The target is a Roadblock/LAMTOR2 domain-containing protein.

Target sequence: MADLNSSCAELVGNVNDALGAAVVDLSSGLLLAAHHTVPYFTQSYLDAVAAAAVDMFRGKTITTVEQLLANQRGTAVQNSIKEVQMSTEHTYHFMSVIPGKENCLLVLITGRKANLGMGWSSLRTALPNVASMCP

Starting nanobody, numbered sequentially along the chain: QVQLQESGGGLVEAGGSLRLSCLGSGLDFPNTRMGWFRQAPGKEREFVASISSIGGKPNYADSVKGRFTISRDNAKNTVYLQMSSLKPEDTAVYYCAGNDYQGSAVWGQGTQVTVSS

Computed backbone of the complex, before any changes:
Amino acid sequence: MADLNSSCAELVGNVNDALGAAVVDLSSGLLLAAHHTVPYFTQSYLDAVAAAAVDMFRGKTITTVEQLLANQRGTAVQNSIKEVQMSTEHTYHFMSVIPGKENCLLVLITGRKANLGMGWSSLRTALPNVASMCP
Amino acid sequence: QVQLQESGGGLVEAGGSLRLSCLGSGLDFPNTRMGWFRQAPGKEREFVASISSIGGKPNYADSVKGRFTISRDNAKNTVYLQMSSLKPEDTAVYYCAGNDYQGSAVWGQGTQVTVSS
Repeated sequence: MADLNSSCAELVGNVNDALGAAVVDLSSGLLLAAHHTVPYFTQSYLDAVAAAAVDMFRGKTITTVEQLLANQRGTAVQNSIKEVQMSTEHTYHFMSVIPGKENCLLVLITGRKANLGMGWSSLRTALPNVASMCP
Repeated sequence: QVQLQESGGGLVEAGGSLRLSCLGSGLDFPNTRMGWFRQAPGKEREFVASISSIGGKPNYADSVKGRFTISRDNAKNTVYLQMSSLKPEDTAVYYCAGNDYQGSAVWGQGTQVTVSS
């Protein structure tokens, strides 16, 4: 019964003003699962959003900073970004690396009427179940 | 009825080249990111390369950078993986991946690449 797509759908249903949710493979930028309720979330749009997420979590800008920190600390620093909250003019984006699955990212997108605390609480509540289904 | 079908695998000597193709049907091919993954015996499937929906920005695993090139031909609904300077450690079943209209991952059945020393 449970699969990644149904987990995304459940998350969207649990959050007021939710527009969509997805699981992104950070290594490739591919979606492992998605659910959304808005017509303008085309495949091209979803691909761009996933690419942006990959850049935030694994892109050259953050890896450059991580390398500098590693050099200063004398220890490895990689994959250090775990959560991102992004607010646009019309939407909130909640993004979290899935615990135990470092290349999997859970994304929730809502309108601006969503409660930020409830958005994070709902996303974090979904993480264990989503993690059990990620590769 | 989304299907991805890989072809072009085979046996090749180390240092050689091979071109894989993946034909997609039943998906919004021009608007979906496509990727290649591989799985060697006894190992987990690993990322190789991906290419954005606009045929624009490729992304590669470190182990293949400079040796493999991903490209796509949207008119033919086909994504390619040009492999050069092949090594025995590139031996694996290579899988094509993309997303259907609902955003679910779709995988091909795979094509075997064997690199002999």

Every structure and binding outcome described here is a computational prediction, not a measurement.

## Mutant 1: Y101R+G103S

If you make Y101R+G103S in this binder, predicted binding to the target goes up sharply. The starting design has no reliable docked pose, whereas the mutant has one. In the binder's CDR3, Ser103 rests against target Ala34 and hydrogen-bonds to target Gln43, while Arg101 forms no lasting contact. The contacts point toward the serine, but the changes come together, so neither can claim the gain alone. This mutant becomes the baseline.

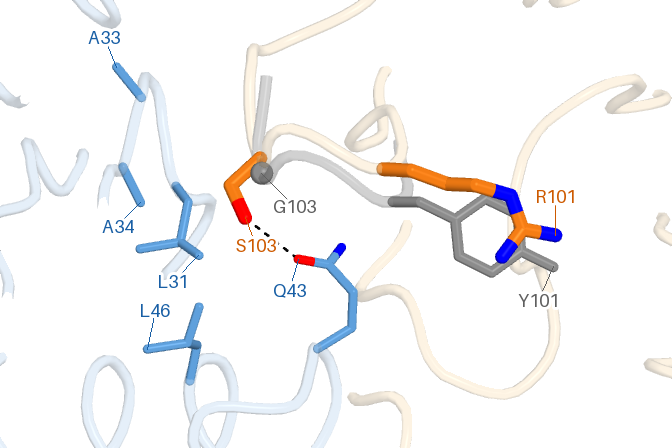
G103S and Y101R near target Leu31, Ala34 and Gln43, with old side chains in gray, new ones in orange and target residues in blue. Only one of the repeated predictions is pictured each time, with dashes for its possible hydrogen bonds; the text counts only contacts that most of the models share.

## Mutant 2: A105V

With A105V, the modelled hold of the binder on the target tightens. Both alanine and valine at this CDR3 position pack against target Leu32 and share a backbone-to-backbone hydrogen bond with it. Valine offers more nonpolar surface and favors an extended backbone, either of which may explain the gain. Val105 joins the baseline.

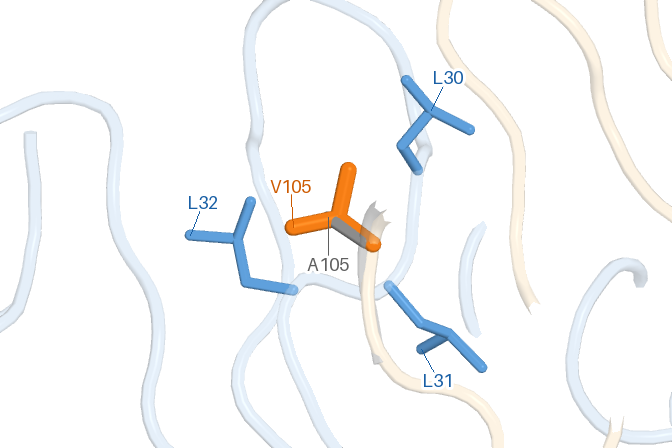
A105V beside target Leu30, Leu31 and Leu32.

## Mutant 3: S50E

The binder is altered by S50E. Its predicted grip on the target is thereby greatly loosened. Ser50 in CDR2 lies against target Ser28 and hydrogen-bonds to its backbone. With glutamate, no dependable pose emerges, probably because a longer, charged side chain cannot fit so close to the target loop. Ser50 stays.

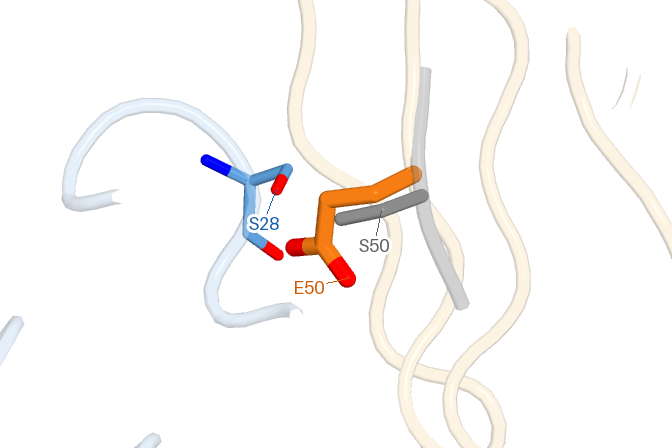
S50E next to target Ser28.

## Mutant 4: N59P

If N59P is made, computed binding to the target is likely to be comparable. Asn59 in CDR2 hydrogen-bonds to the backbone of target Ser27, a contact proline does not replace. Binder Arg33 also stops packing on target Asp47. However, binder Ser52 gains a hydrogen bond to that aspartate and binder Ile54 settles against target Ala48, which may offset the losses. The baseline keeps Asn59.

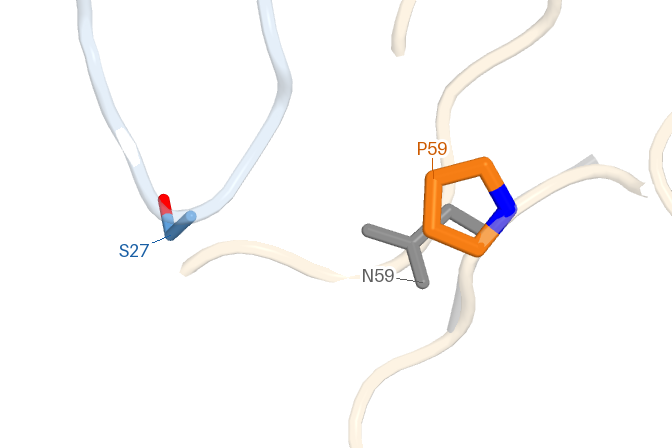
N59P next to target Ser27.

## Mutant 5: R33L

If you make R33L, predicted binding goes down steeply. Arg33 in CDR1 forms a salt bridge with target Asp47, hydrogen-bonds to the backbone of target Ser28 and Gly29, and packs against target Gly29, Leu30 and Asp47. Leucine keeps the Leu30 contact and makes a backbone hydrogen bond to Asp47, but it has neither the charge nor the side-chain donors of arginine, a likely cause of the drop.

Binder Ser53 and Ile54 lose contacts too, and new ones from binder Asn99 and Val105 do not make up the difference. Arg33 is retained.

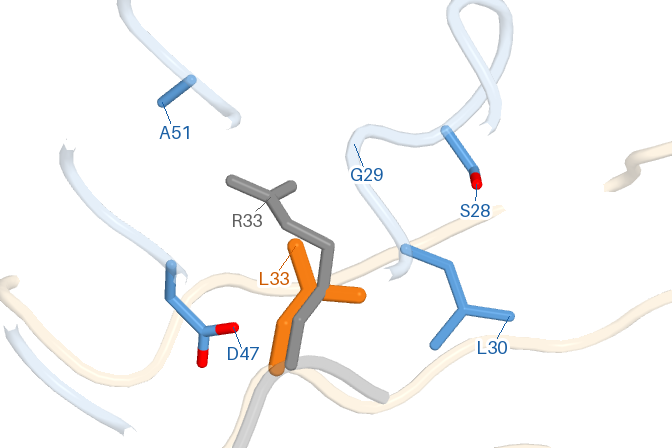
R33L among target Ser28, Gly29, Leu30 and Asp47.

## Mutant 6: N31Q

With N31Q, the predicted hold on the target is essentially unchanged. Asn31 in CDR1 simply rests against target Ser44, while the longer glutamine hydrogen-bonds to both its side chain and its backbone. The added bonds bring no clear benefit, perhaps because they only replace bonds to water. The baseline keeps Asn31.

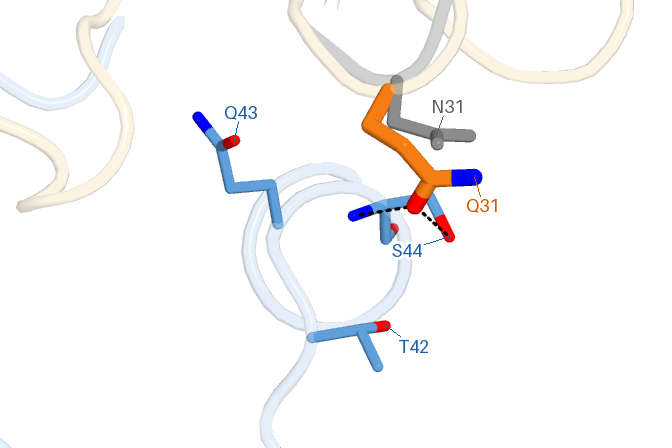
N31Q beside target Thr42, Gln43 and Ser44.

## Mutant 7: I54Y+R101Y

The binder is altered by I54Y+R101Y, and its modelled grip is loosened. Ile54 in CDR2 packs against target Ser44, but tyrosine finds no stable contact there. Binder position 101 only grazes target Gln43, whether it is arginine or tyrosine. Binder Arg33 loses its bond to the target Ser28 backbone, and binder Ser53 its backbone bond to target Asp47. Either change could be responsible, and neither is kept.

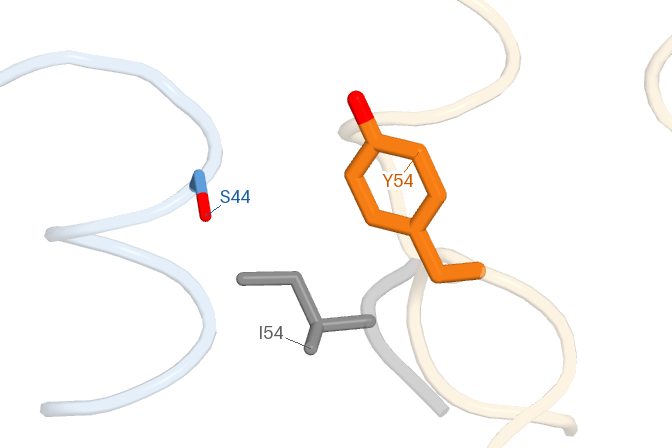
I54Y near target Ser44.

## Mutant 8: S50T

If S50T is made, predicted binding is poorer. Threonine preserves both the packing on target Ser28 and the hydrogen bond to its backbone, so the contacts do not explain the decline. Together with the glutamate result, it suggests that this CDR2 site has little room even for an extra methyl group. Ser50 remains.

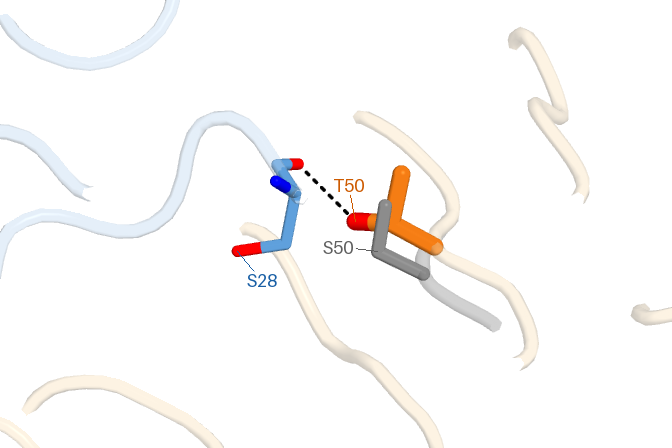
S50T against target Ser28.

## Mutant 9: S50T+I54G

If you make S50T+I54G, computed binding falls a long way. Thr50 still touches target Ser28 but no longer hydrogen-bonds to it, and Gly54 gives up isoleucine's packing on target Ser44. Binder Arg33 gains a backbone bond to target Asp47, but loses its bond to target Ser28 and its packing on Gly29 and Asp47. The drop exceeds that of S50T alone, so glycine appears to add harm in this pairing, possibly by making CDR2 more flexible. The baseline is unchanged.

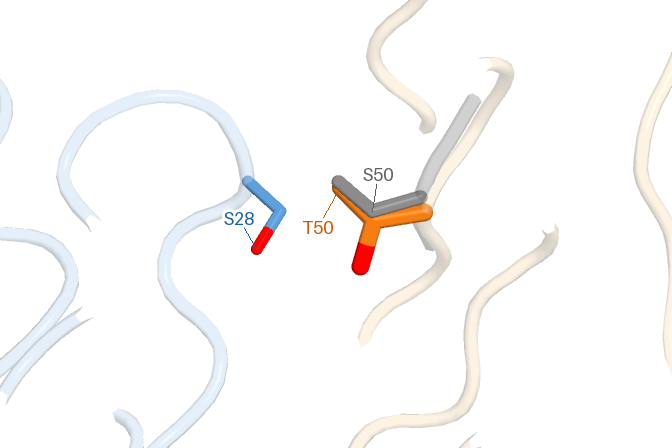
S50T beside target Ser28.

## Mutant 10: N99R

With N99R, the predicted hold loosens drastically. Asn99 in CDR3 packs against target Leu31 and hydrogen-bonds to its backbone. Arginine can also donate hydrogen bonds, but it is much longer and charged, and the model no longer settles on a pose. A poor fit in a confined site is a plausible reason. Asn99 stays.

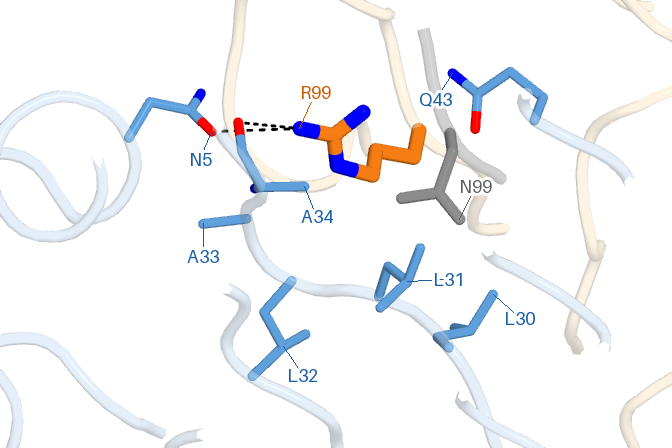
N99R near target Leu30, Leu31, Leu32 and Gln43.

## Mutant 11: S53Q

The binder is altered by S53Q. Its computed grip is thereby much weakened. Ser53 in CDR2 hydrogen-bonds to target Asp47 through both side chain and backbone, and glutamine keeps only the side-chain bond. Binder Ile54 leaves target Ser44 and binder Gln102 loses its backbone bond to target Asn5, while framework Phe37 gains contact with target Asp25. These scattered effects suggest that the larger residue shifts how the binder sits. Ser53 is retained.

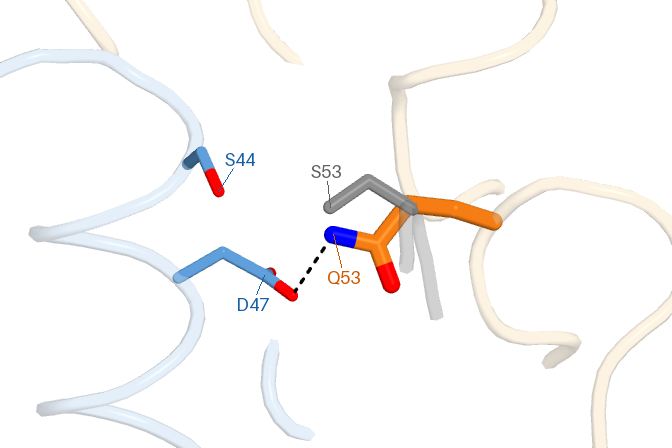
S53Q near target Ser44 and Asp47.

## Mutant 12: N99V

If N99V is made, predicted binding is far poorer, and no reliable pose is found. Valine is close to asparagine in size, but its branched, nonpolar side chain cannot hydrogen-bond to the backbone of target Leu31. Being compact is apparently not enough at this position. The baseline keeps Asn99.

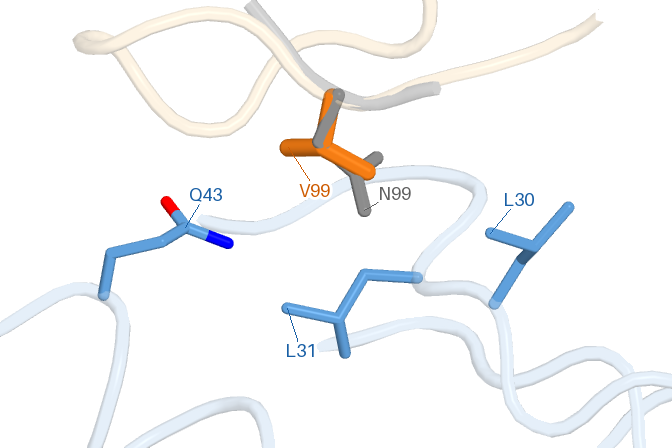
N99V near target Leu30, Leu31 and Gln43.

## Mutant 13: N31K

If you make N31K, modelled binding goes down. Where Asn31 packs on target Ser44, lysine only brushes Gln43 and Ser44. Nearby, binder Arg33 loses its bond to target Ser28 and its packing on target Asp47, and binder Ser53 loses its backbone bond to Asp47. Since glutamine is tolerated, lysine's charge or extra reach may be what unsettles CDR1. Asn31 stays.

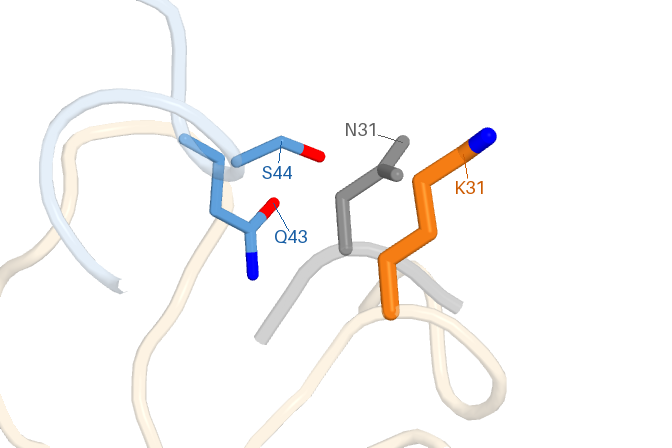
N31K beside target Gln43 and Ser44.

## Mutant 14: I54L+S103G

With I54L+S103G, the predicted hold loosens greatly. Leu54 skims target Ser44 where isoleucine packs against it, and Gly103 trades serine's packing on target Ala34 for faint contact along Leu31 to Ala34. Hydrogen bonds from binder Arg33, Gln102 and Val105 to target Ser28, Asn5 and Leu32, respectively, disappear. This fits the idea that Ser103 steadies CDR3, though the share of each change is unknown. Neither is carried forward.

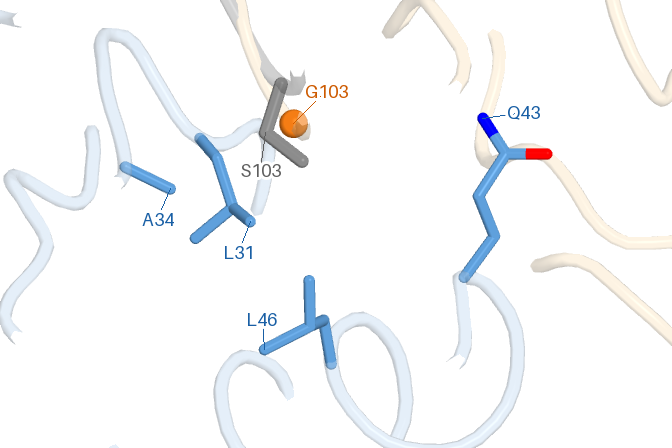
S103G near target Leu31, Ala34, Gln43 and Leu46.

## Mutant 15: N99D

The binder is altered by N99D, and its predicted grip is severely loosened, with no trustworthy pose. Aspartate has almost the shape of asparagine, but it is negatively charged and lacks the amide's hydrogen-bond donor. Taken with arginine and valine, this suggests that the backbone of target Leu31 needs a short, neutral donor opposite it. Asn99 remains.

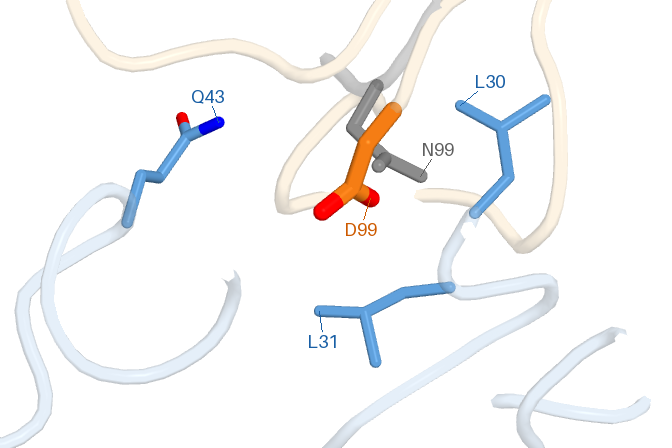
N99D laid onto the earlier design's pose, near target Leu30, Leu31 and Gln43.

## Mutant 16: D28W

If D28W is made, computed binding is much poorer. Asp28 in the binder's CDR1 has only glancing contact with target Gln43, and tryptophan makes no persistent contact. The losses lie elsewhere: binder Arg33 gives up its salt bridge and packing with target Asp47, and binder Ser53 its backbone bond to that residue. The bulky ring may reshape CDR1 and so displace the arginine. The baseline keeps Asp28.

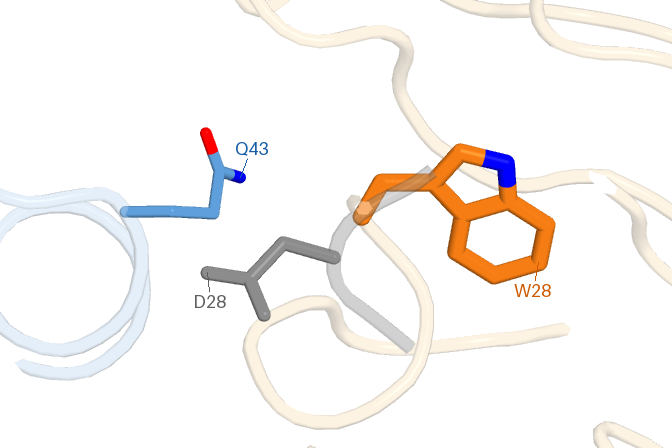
D28W near target Gln43.

## Mutant 17: T32S

If you make T32S, predicted binding goes up. Thr32 in CDR1 hardly reaches target Gln43, whereas serine hydrogen-bonds to it. Binder Asn31 gains a backbone bond to the same glutamine, and binder Val105 pairs its backbone with that of target Leu31. Removing a methyl group may let CDR1 sit closer. The gain comes even though binder Ser53 loses its bonds to target Asp47 and binder Ile54 leaves target Ser44, so those contacts seem dispensable in this arrangement. Ser32 joins the baseline.

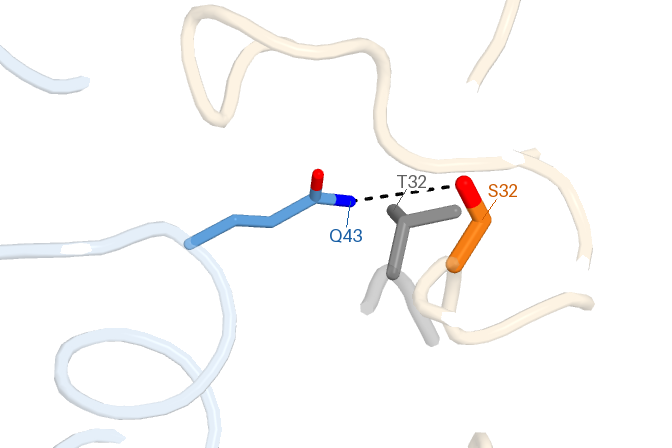
T32S beside target Gln43.

## Mutant 18: S104L

With S104L, the modelled hold loosens. Ser104 in CDR3 hydrogen-bonds to target Asn5. Leucine has no hydroxyl to do so and only lightly touches target Asn5, Leu31 and Ala34. Binder Val105 also loses its backbone pairing with target Leu31, suggesting that the added bulk nudges the loop away. Ser104 stays.

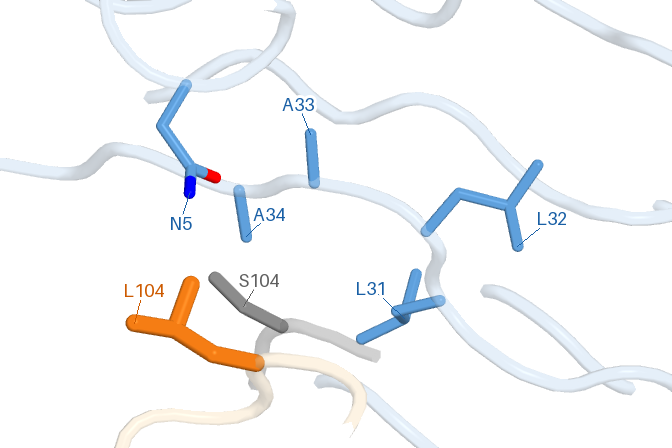
S104L near target Asn5, Leu31 and Ala34.

## The final design

The best design is mutant 17, which carries T32S+Y101R+G103S+A105V. It is predicted to bind far better than the starting nanobody, with a confidently modelled interface.

Final sequence: QVQLQESGGGLVEAGGSLRLSCLGSGLDFPNSRMGWFRQAPGKEREFVASISSIGGKPNYADSVKGRFTISRDNAKNTVYLQMSSLKPEDTAVYYCAGNDRQSSVVWGQGTQVTVSS

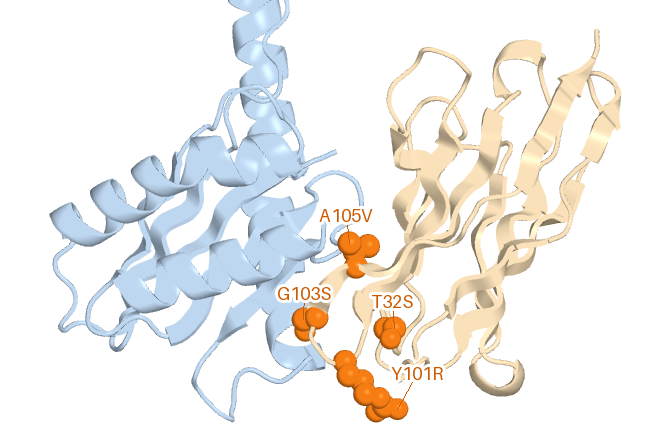
The whole final complex, with the target in pale blue, the binder in pale orange and side chains that differ from the start as orange spheres.

## What this target wants

The predictions favor a binder that fits closely along target Ser27 to Leu32. Binder position 99 calls for asparagine's short, neutral amide against the Leu31 backbone, and position 50 for a small serine against Ser28. Valine at 105 supplies backbone pairing and nonpolar packing on Leu32. Framework Phe37 and Phe47 cover target Ser27, Ser28 and Leu30, although no mutant tests them.

On the target's helices, the models favor arginine at binder position 33 for the salt bridge to Asp47, serine at 32 to bond with Gln43, and serine at 104 to bond with Asn5. The backbones of binder Asn31 and Asp100 also engage Gln43. Arg101 and Ser103 are worth keeping as a pair, since their separate contributions are unresolved.

Binder position 31 tolerates glutamine and position 59 proline, without predicted benefit. The models disfavor larger side chains at 50, 53 and 104, leucine at 33, lysine at 31, tryptophan at 28 and every replacement tried at 99. Overall, they reward small adjustments that preserve the close fit to the target's backbone.